# Substitutions in an antibody Fv directed at a plant importin

The target is an importin N-terminal domain-containing protein from Mesangiospermae.

Target sequence: MASVSKSSGGADTMMWQPQEDGVREICSLLQKQISPNSPLIWCRQQLQHFSQLPDFNNYLAYIIARAQGISVEIRQAAGLLLKNNLKSAYRLTSHSFQQYIKSEMLHSLGASNRHIRSTVGGVISVVVQQGGIVGWPELLQALVQCMDSNDLNHMEGAMDISITIT

Starting Fv, each chain numbered sequentially: VH: QITLKESGPTLVKPTQTLTLTCTFSGFPLNIREVAVSWIRQPPGKALEWLASISSQDKKDNNPSLKSRLTVTKDTSKNQVVLTMTNMDPVDTATYYCARLLMTVARGPYFDVWGQGTLVTVSS VL: DIQMTQSPSSLSTSVGDRVTITCRASQGIYNYVAWYQQKPGKAPKLLIYAASNLQSGVASRFSGSGSGTDFTFTISSLQPEDVATYFCQQSFPYPLTFGQGTKLEIK

All structures and effects described here come from computation, and none has been measured experimentally.

## 1. VL Pro93 to Gln

Changing VL Pro93 to Gln greatly reduces predicted binding relative to the starting design, the initial reference. The proline, in CDR-L3, rests against target His49. The variant cannot be placed reliably on the target, perhaps because glutamine lacks the ring that restrains the loop.

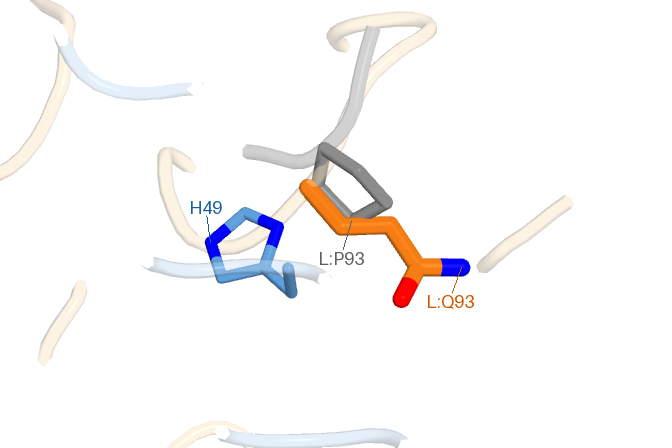
VL Pro93 to Gln beside target His49, with the old side chain gray, the new one orange and the target blue. Only one of the repeated predictions is pictured each time, with dashes for its possible hydrogen bonds; some don't hold up in repeat predictions, and the text doesn't count them.

## 2. VH Val104 to Asn

With VH Val104 to Asn, predicted binding is sharply reduced. This CDR-H3 valine sits among target Ile26, Phe50, Leu53, Asp55, Phe56 and Tyr59, and its backbone hydrogen-bonds to Asp55. No dependable model of the variant complex emerges, but burying a polar amide in this mostly hydrophobic pocket is probably costly.

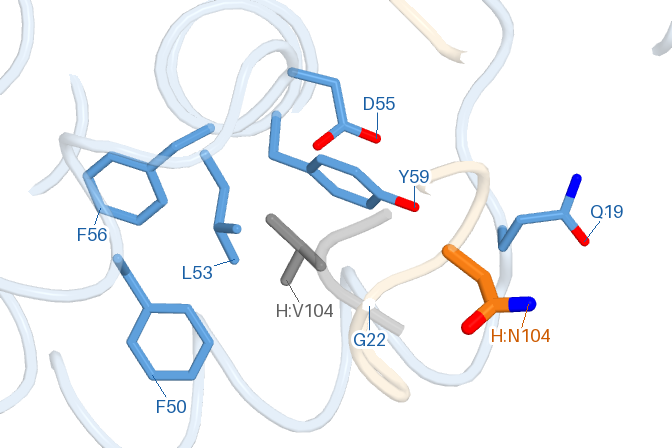
VH Val104 to Asn, overlaid on the reference pose, with target residues including Phe50, Leu53 and Phe56.

## 3. VH Val104 to Glu

Substitution of VH Val104 to Glu also strongly reduces predicted binding, and the binding mode becomes uncertain. In the valine's place, a carboxylate would have to shed water among nonpolar side chains and lie near target Asp55, both likely penalties.

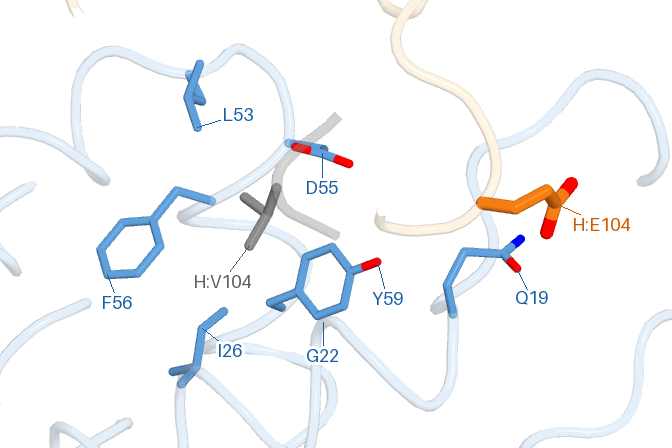
VH Val104 to Glu, overlaid on the reference pose, with target residues including Ile26, Asp55 and Tyr59.

## 4. VL Tyr32 to Glu

When VL Tyr32 is changed to Glu, predicted binding is much reduced. The CDR-L1 tyrosine lies against Phe50 on a target helix. Glutamate offers no comparable aromatic surface, a plausible cause, although its own contacts cannot be assigned with confidence.

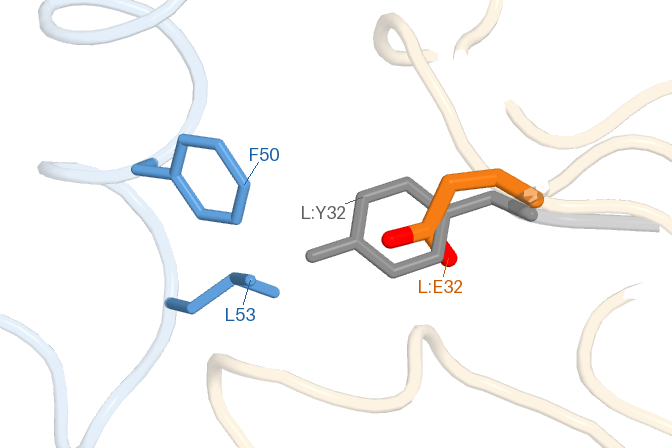
VL Tyr32 to Glu, superimposed on the reference pose, near target Phe50 and Leu53.

## 5. VH Lys58 to Gln

The substitution VH Lys58 to Gln reduces predicted binding. The lysine, in CDR-H2, only grazes target Gln52, and the variant has no trustworthy placement. So marginal a contact does not explain the loss.

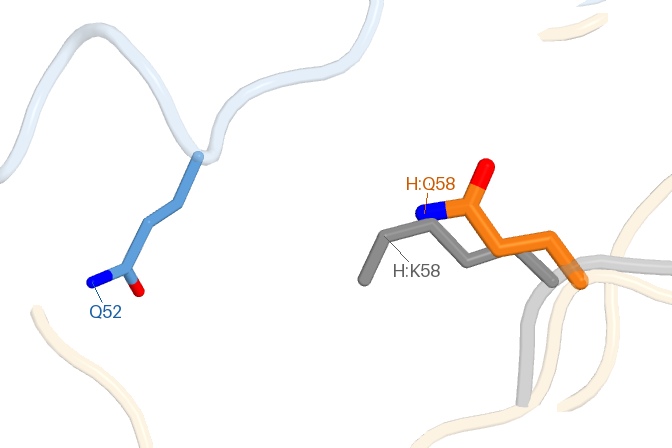
VH Lys58 to Gln, superimposed on the reference pose, beside target Gln52.

## 6. VL Pro93 to Asn

For VL Pro93 to Asn, predicted binding is heavily reduced. The ring that meets target His49 is gone, and the complex is no longer well defined. Since the shorter amide fares like glutamine, excess length alone is an unlikely explanation.

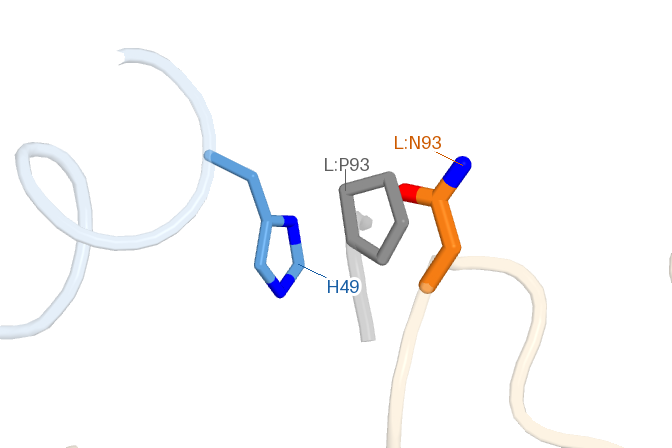
VL Pro93 to Asn next to target His49.

## 7. VL Tyr32 to Asp

Changing VL Tyr32 to Asp leaves predicted binding greatly reduced and the docking in doubt. Aspartate is short and charged, poorly suited to covering target Phe50 as tyrosine does. The two acidic variants cannot distinguish the loss of the ring from the cost of added charge.

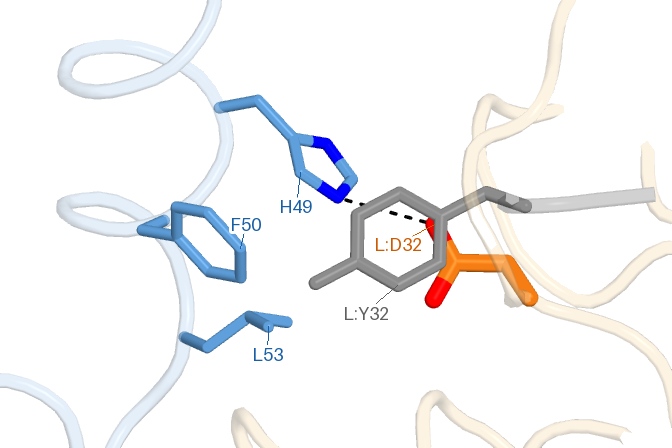
VL Tyr32 to Asp with target His49, Phe50 and Leu53.

## 8. VH Val104 to Trp

With VH Val104 to Trp, predicted binding is severely reduced, and no credible arrangement is obtained. Tryptophan is hydrophobic, but its indole is probably too large for the space valine fills among target Ile26, Phe50, Leu53 and Phe56.

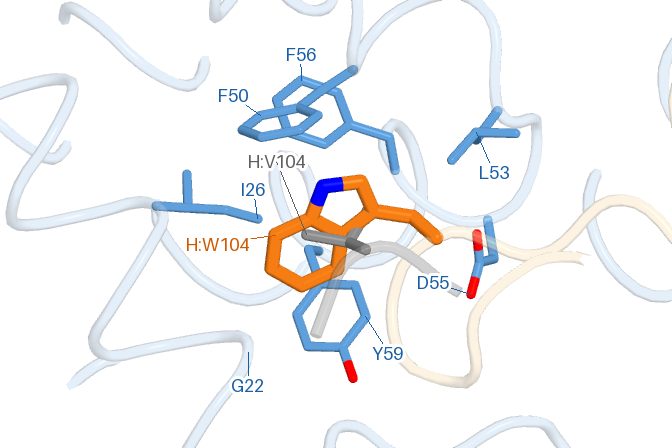
VH Val104 to Trp among target residues including Ile26, Phe50, Phe56 and Tyr59.

## 9. VH Gln56 to Thr

Substitution of VH Gln56 to Thr improves predicted binding. The CDR-H2 glutamine merely brushes target Ser94 and Phe97, whereas threonine settles against target Leu92. A compact side chain bearing a methyl group may suit this partly nonpolar patch better than a flexible amide. The variant becomes the reference.

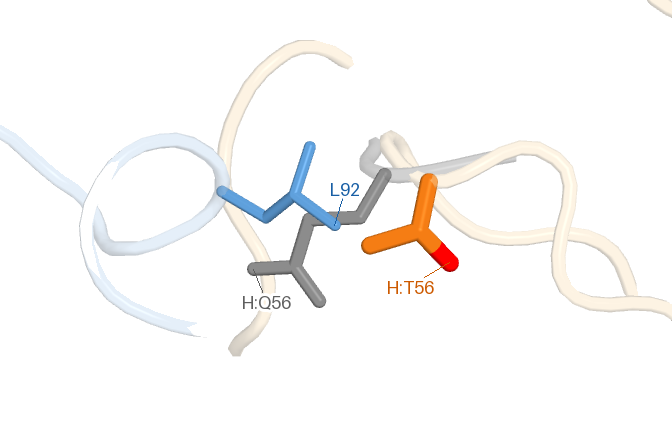
VH Gln56 to Thr beside target Leu92, with the previous binder overlaid on the new pose.

## 10. VL Pro93 to Ser

Against the new reference, VL Pro93 to Ser strongly reduces predicted binding and leaves the pose unresolved. The proline now makes only glancing contact with target His49, so its value may lie more in shaping CDR-L3 than in direct packing.

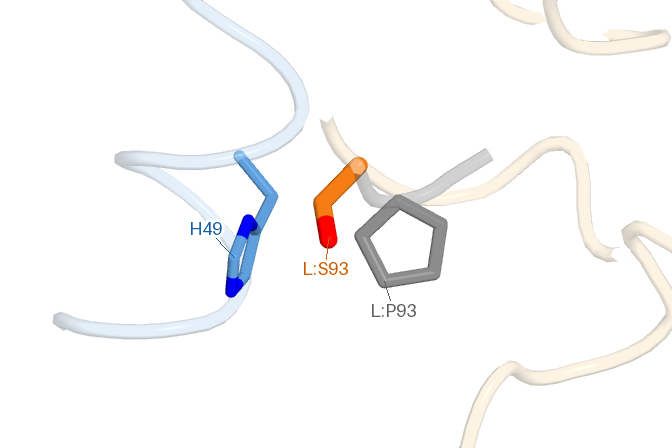
VL Pro93 to Ser beside target His49.

## 11. VL Pro93 to Thr

When VL Pro93 is changed to Thr, predicted binding is again much reduced. Whether threonine keeps the light contact with target His49 is unclear, as the model is unreliable. Its branched side chain restricts the backbone somewhat, but apparently cannot stand in for proline's ring.

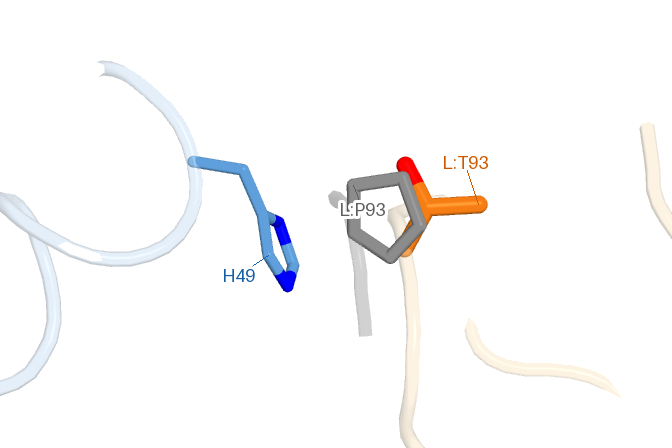
VL Pro93 to Thr with target His49.

## 12. VH Ala105 to Ser

The substitution VH Ala105 to Ser sharply reduces predicted binding. In the reference, this CDR-H3 alanine touches target Gln19, while the serine variant cannot be positioned with any certainty. A hydroxyl might be hard to accommodate next to VH Val104, but the contacts do not account for so large an effect.

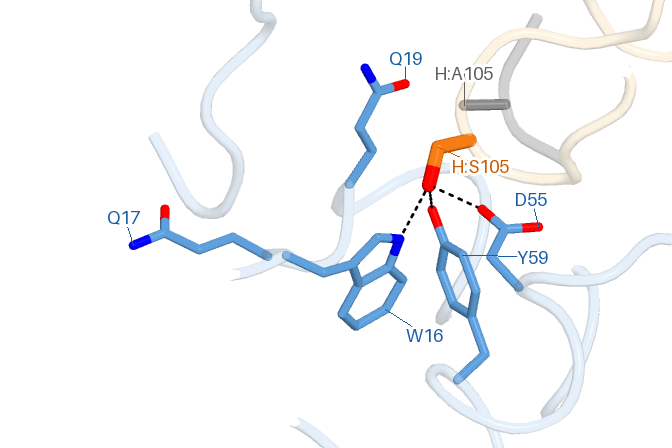
VH Ala105 to Ser with target residues including Trp16, Gln19 and Tyr59.

## 13. VH Val104 to Ile

For VH Val104 to Ile, predicted binding is greatly reduced. The reference valine still occupies the hydrophobic pocket and bonds through its backbone to target Asp55. Isoleucine adds just one methylene group yet gives no convincing complex, which suggests a tight limit on size or shape.

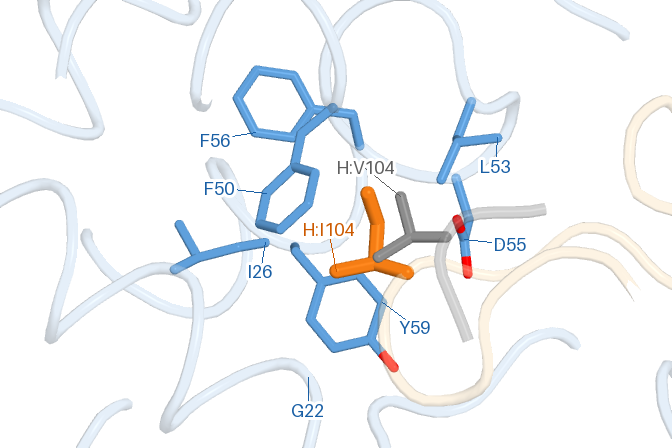
VH Val104 to Ile among target residues including Gly22, Ile26, Leu53 and Phe56.

## 14. VH Pro108 to Arg

Changing VH Pro108 to Arg greatly improves predicted binding. Both residues lie against target Leu53, while VL Phe92 loses its contact with that leucine, so packing alone does not explain the gain. Arginine's aliphatic stem can preserve a nonpolar contact, and its guanidinium may add favorable polar interactions with this target loop. The reference now carries VH Thr56 and Arg108.

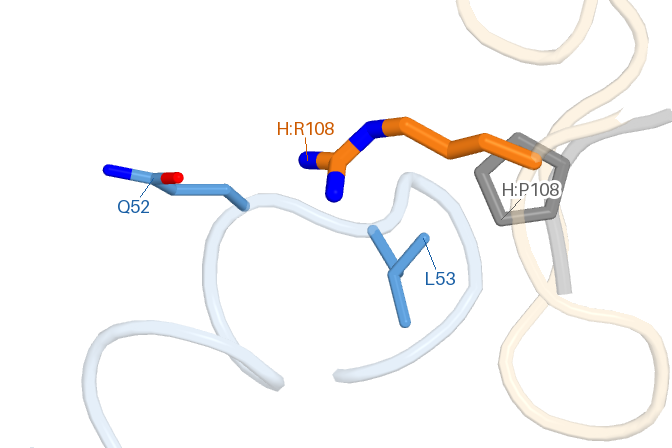
VH Pro108 to Arg beside target Gln52 and Leu53.

## 15. VL Phe92 to Leu

With VL Phe92 to Leu, predicted binding is reduced. Leucine keeps the contacts that this CDR-L3 position makes with target His49 and Phe50, and VH Val104 regains contact with target Ile26. The broader, flatter phenyl ring probably matches the target's aromatic side chains better, and phenylalanine is retained.

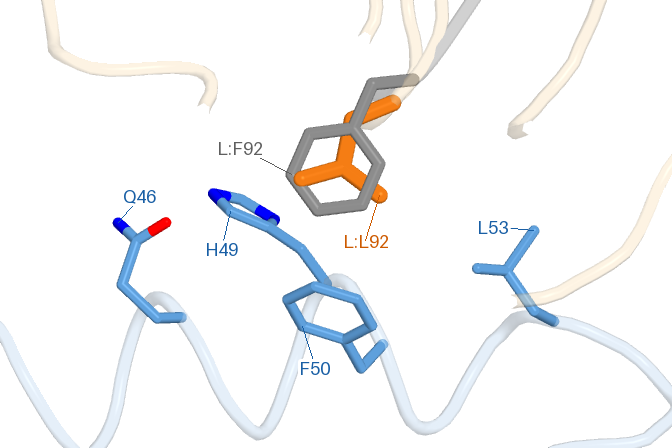
VL Phe92 to Leu with target Gln46, His49, Phe50 and Leu53.

## 16. VH Arg108 to Glu

Substitution of VH Arg108 to Glu strongly reduces predicted binding. Glutamate still reaches target Leu53, but the Fv shifts: VL Phe92 meets target Gln46, and VL Pro93 leaves target His49. Touching the leucine is evidently insufficient, and positive charge or the ability to donate hydrogen bonds may be what distinguishes arginine.

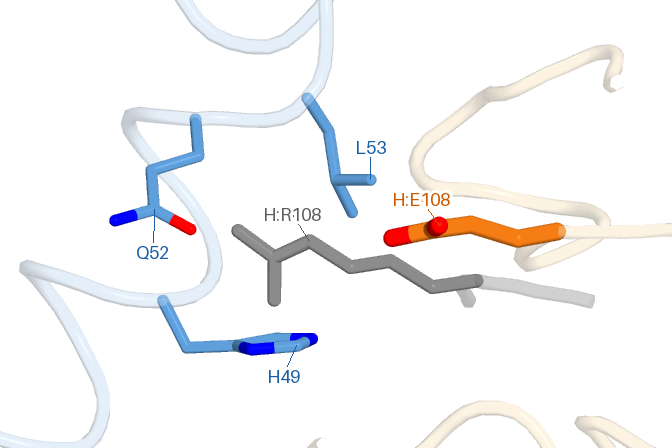
VH Arg108 to Glu with target His49, Gln52 and Leu53.

## 17. VH Arg32 to Pro

When VH Arg32 is changed to Pro, predicted binding is improved. In the reference, the CDR-H1 arginine leans on target Pro54, whereas the new proline lies against target Ser94 and Phe97. VH Thr56 also gains contact with target Ser94, and VH Val104 with target Gly22 and Ile26. The small, rigid ring may let the heavy chain seat more closely, and the substitution is kept.

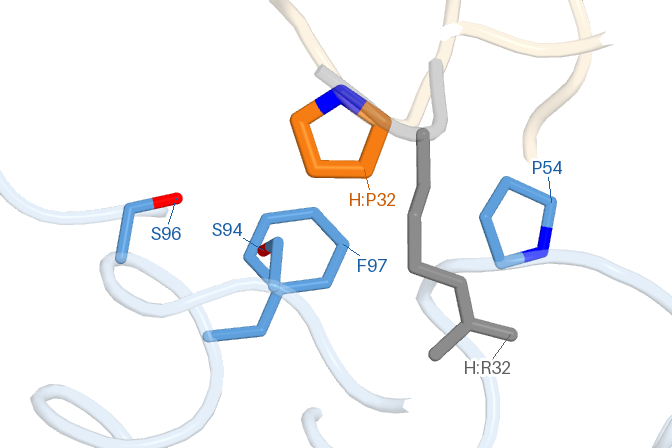
VH Arg32 to Pro with target Pro54, Ser94, Ser96 and Phe97, the previous binder overlaid on the new pose.

## The final design and the target's preferences

The best design of the series combines VH Arg32 to Pro, Gln56 to Thr and Pro108 to Arg with an unaltered VL. Its predicted binding is greatly improved over the starting design, and its interface is modelled with confidence.

Final Fv: VH: QITLKESGPTLVKPTQTLTLTCTFSGFPLNIPEVAVSWIRQPPGKALEWLASISSTDKKDNNPSLKSRLTVTKDTSKNQVVLTMTNMDPVDTATYYCARLLMTVARGRYFDVWGQGTLVTVSS VL: DIQMTQSPSSLSTSVGDRVTITCRASQGIYNYVAWYQQKPGKAPKLLIYAASNLQSGVASRFSGSGSGTDFTFTISSLQPEDVATYFCQQSFPYPLTFGQGTKLEIK

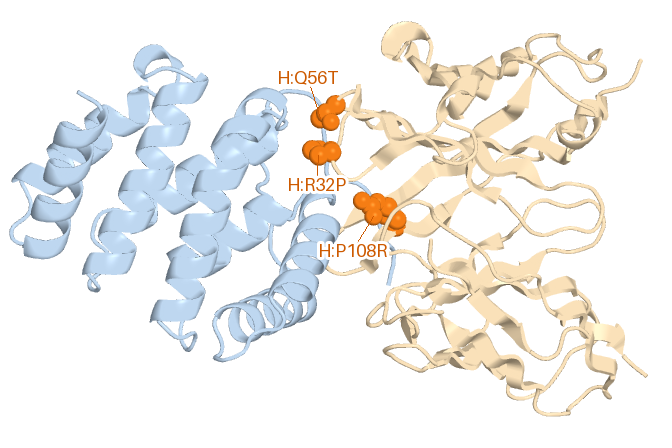
The whole final complex, with the target pale blue, the binder pale orange and the side chains that differ from the start as orange spheres.

The predictions favor an interface centered on CDR-H3. VH Val104 fills the pocket formed by target Gly22, Ile26, Phe50, Leu53, Phe56 and Tyr59, with its backbone bonded to Asp55. This site appears to need a small, branched, nonpolar side chain, and the neighboring VH position 105 prefers alanine to serine. At VH 108, arginine is favored over proline and glutamate. In the final model it both covers target Leu53 and hydrogen-bonds to the backbone of target Gln52.

On the light chain, the predictions favor aromatic rings at VL Tyr32, against target Phe50, and at VL Phe92, against target His49 and Phe50, together with proline at VL 93. Near target Ser94 and Phe97, the compact VH Pro32 and Thr56 are preferred to the longer polar residues they replace.

Other modelled contacts remain untested by substitution. VH Arg106 forms a salt bridge with target Asp21, VH Met102 rests on target Pro54, and VL Tyr30 hydrogen-bonds to target Gln46. VH Glu33 touches target Phe97 but lies near the like charge of target Asp55.

For predicted binding, the changes to avoid are added bulk or polarity at VH 104, serine at VH 105, glutamine at VH 58, acidic side chains at VH 108 or VL 32, and loss of the ring at VL 92 or 93.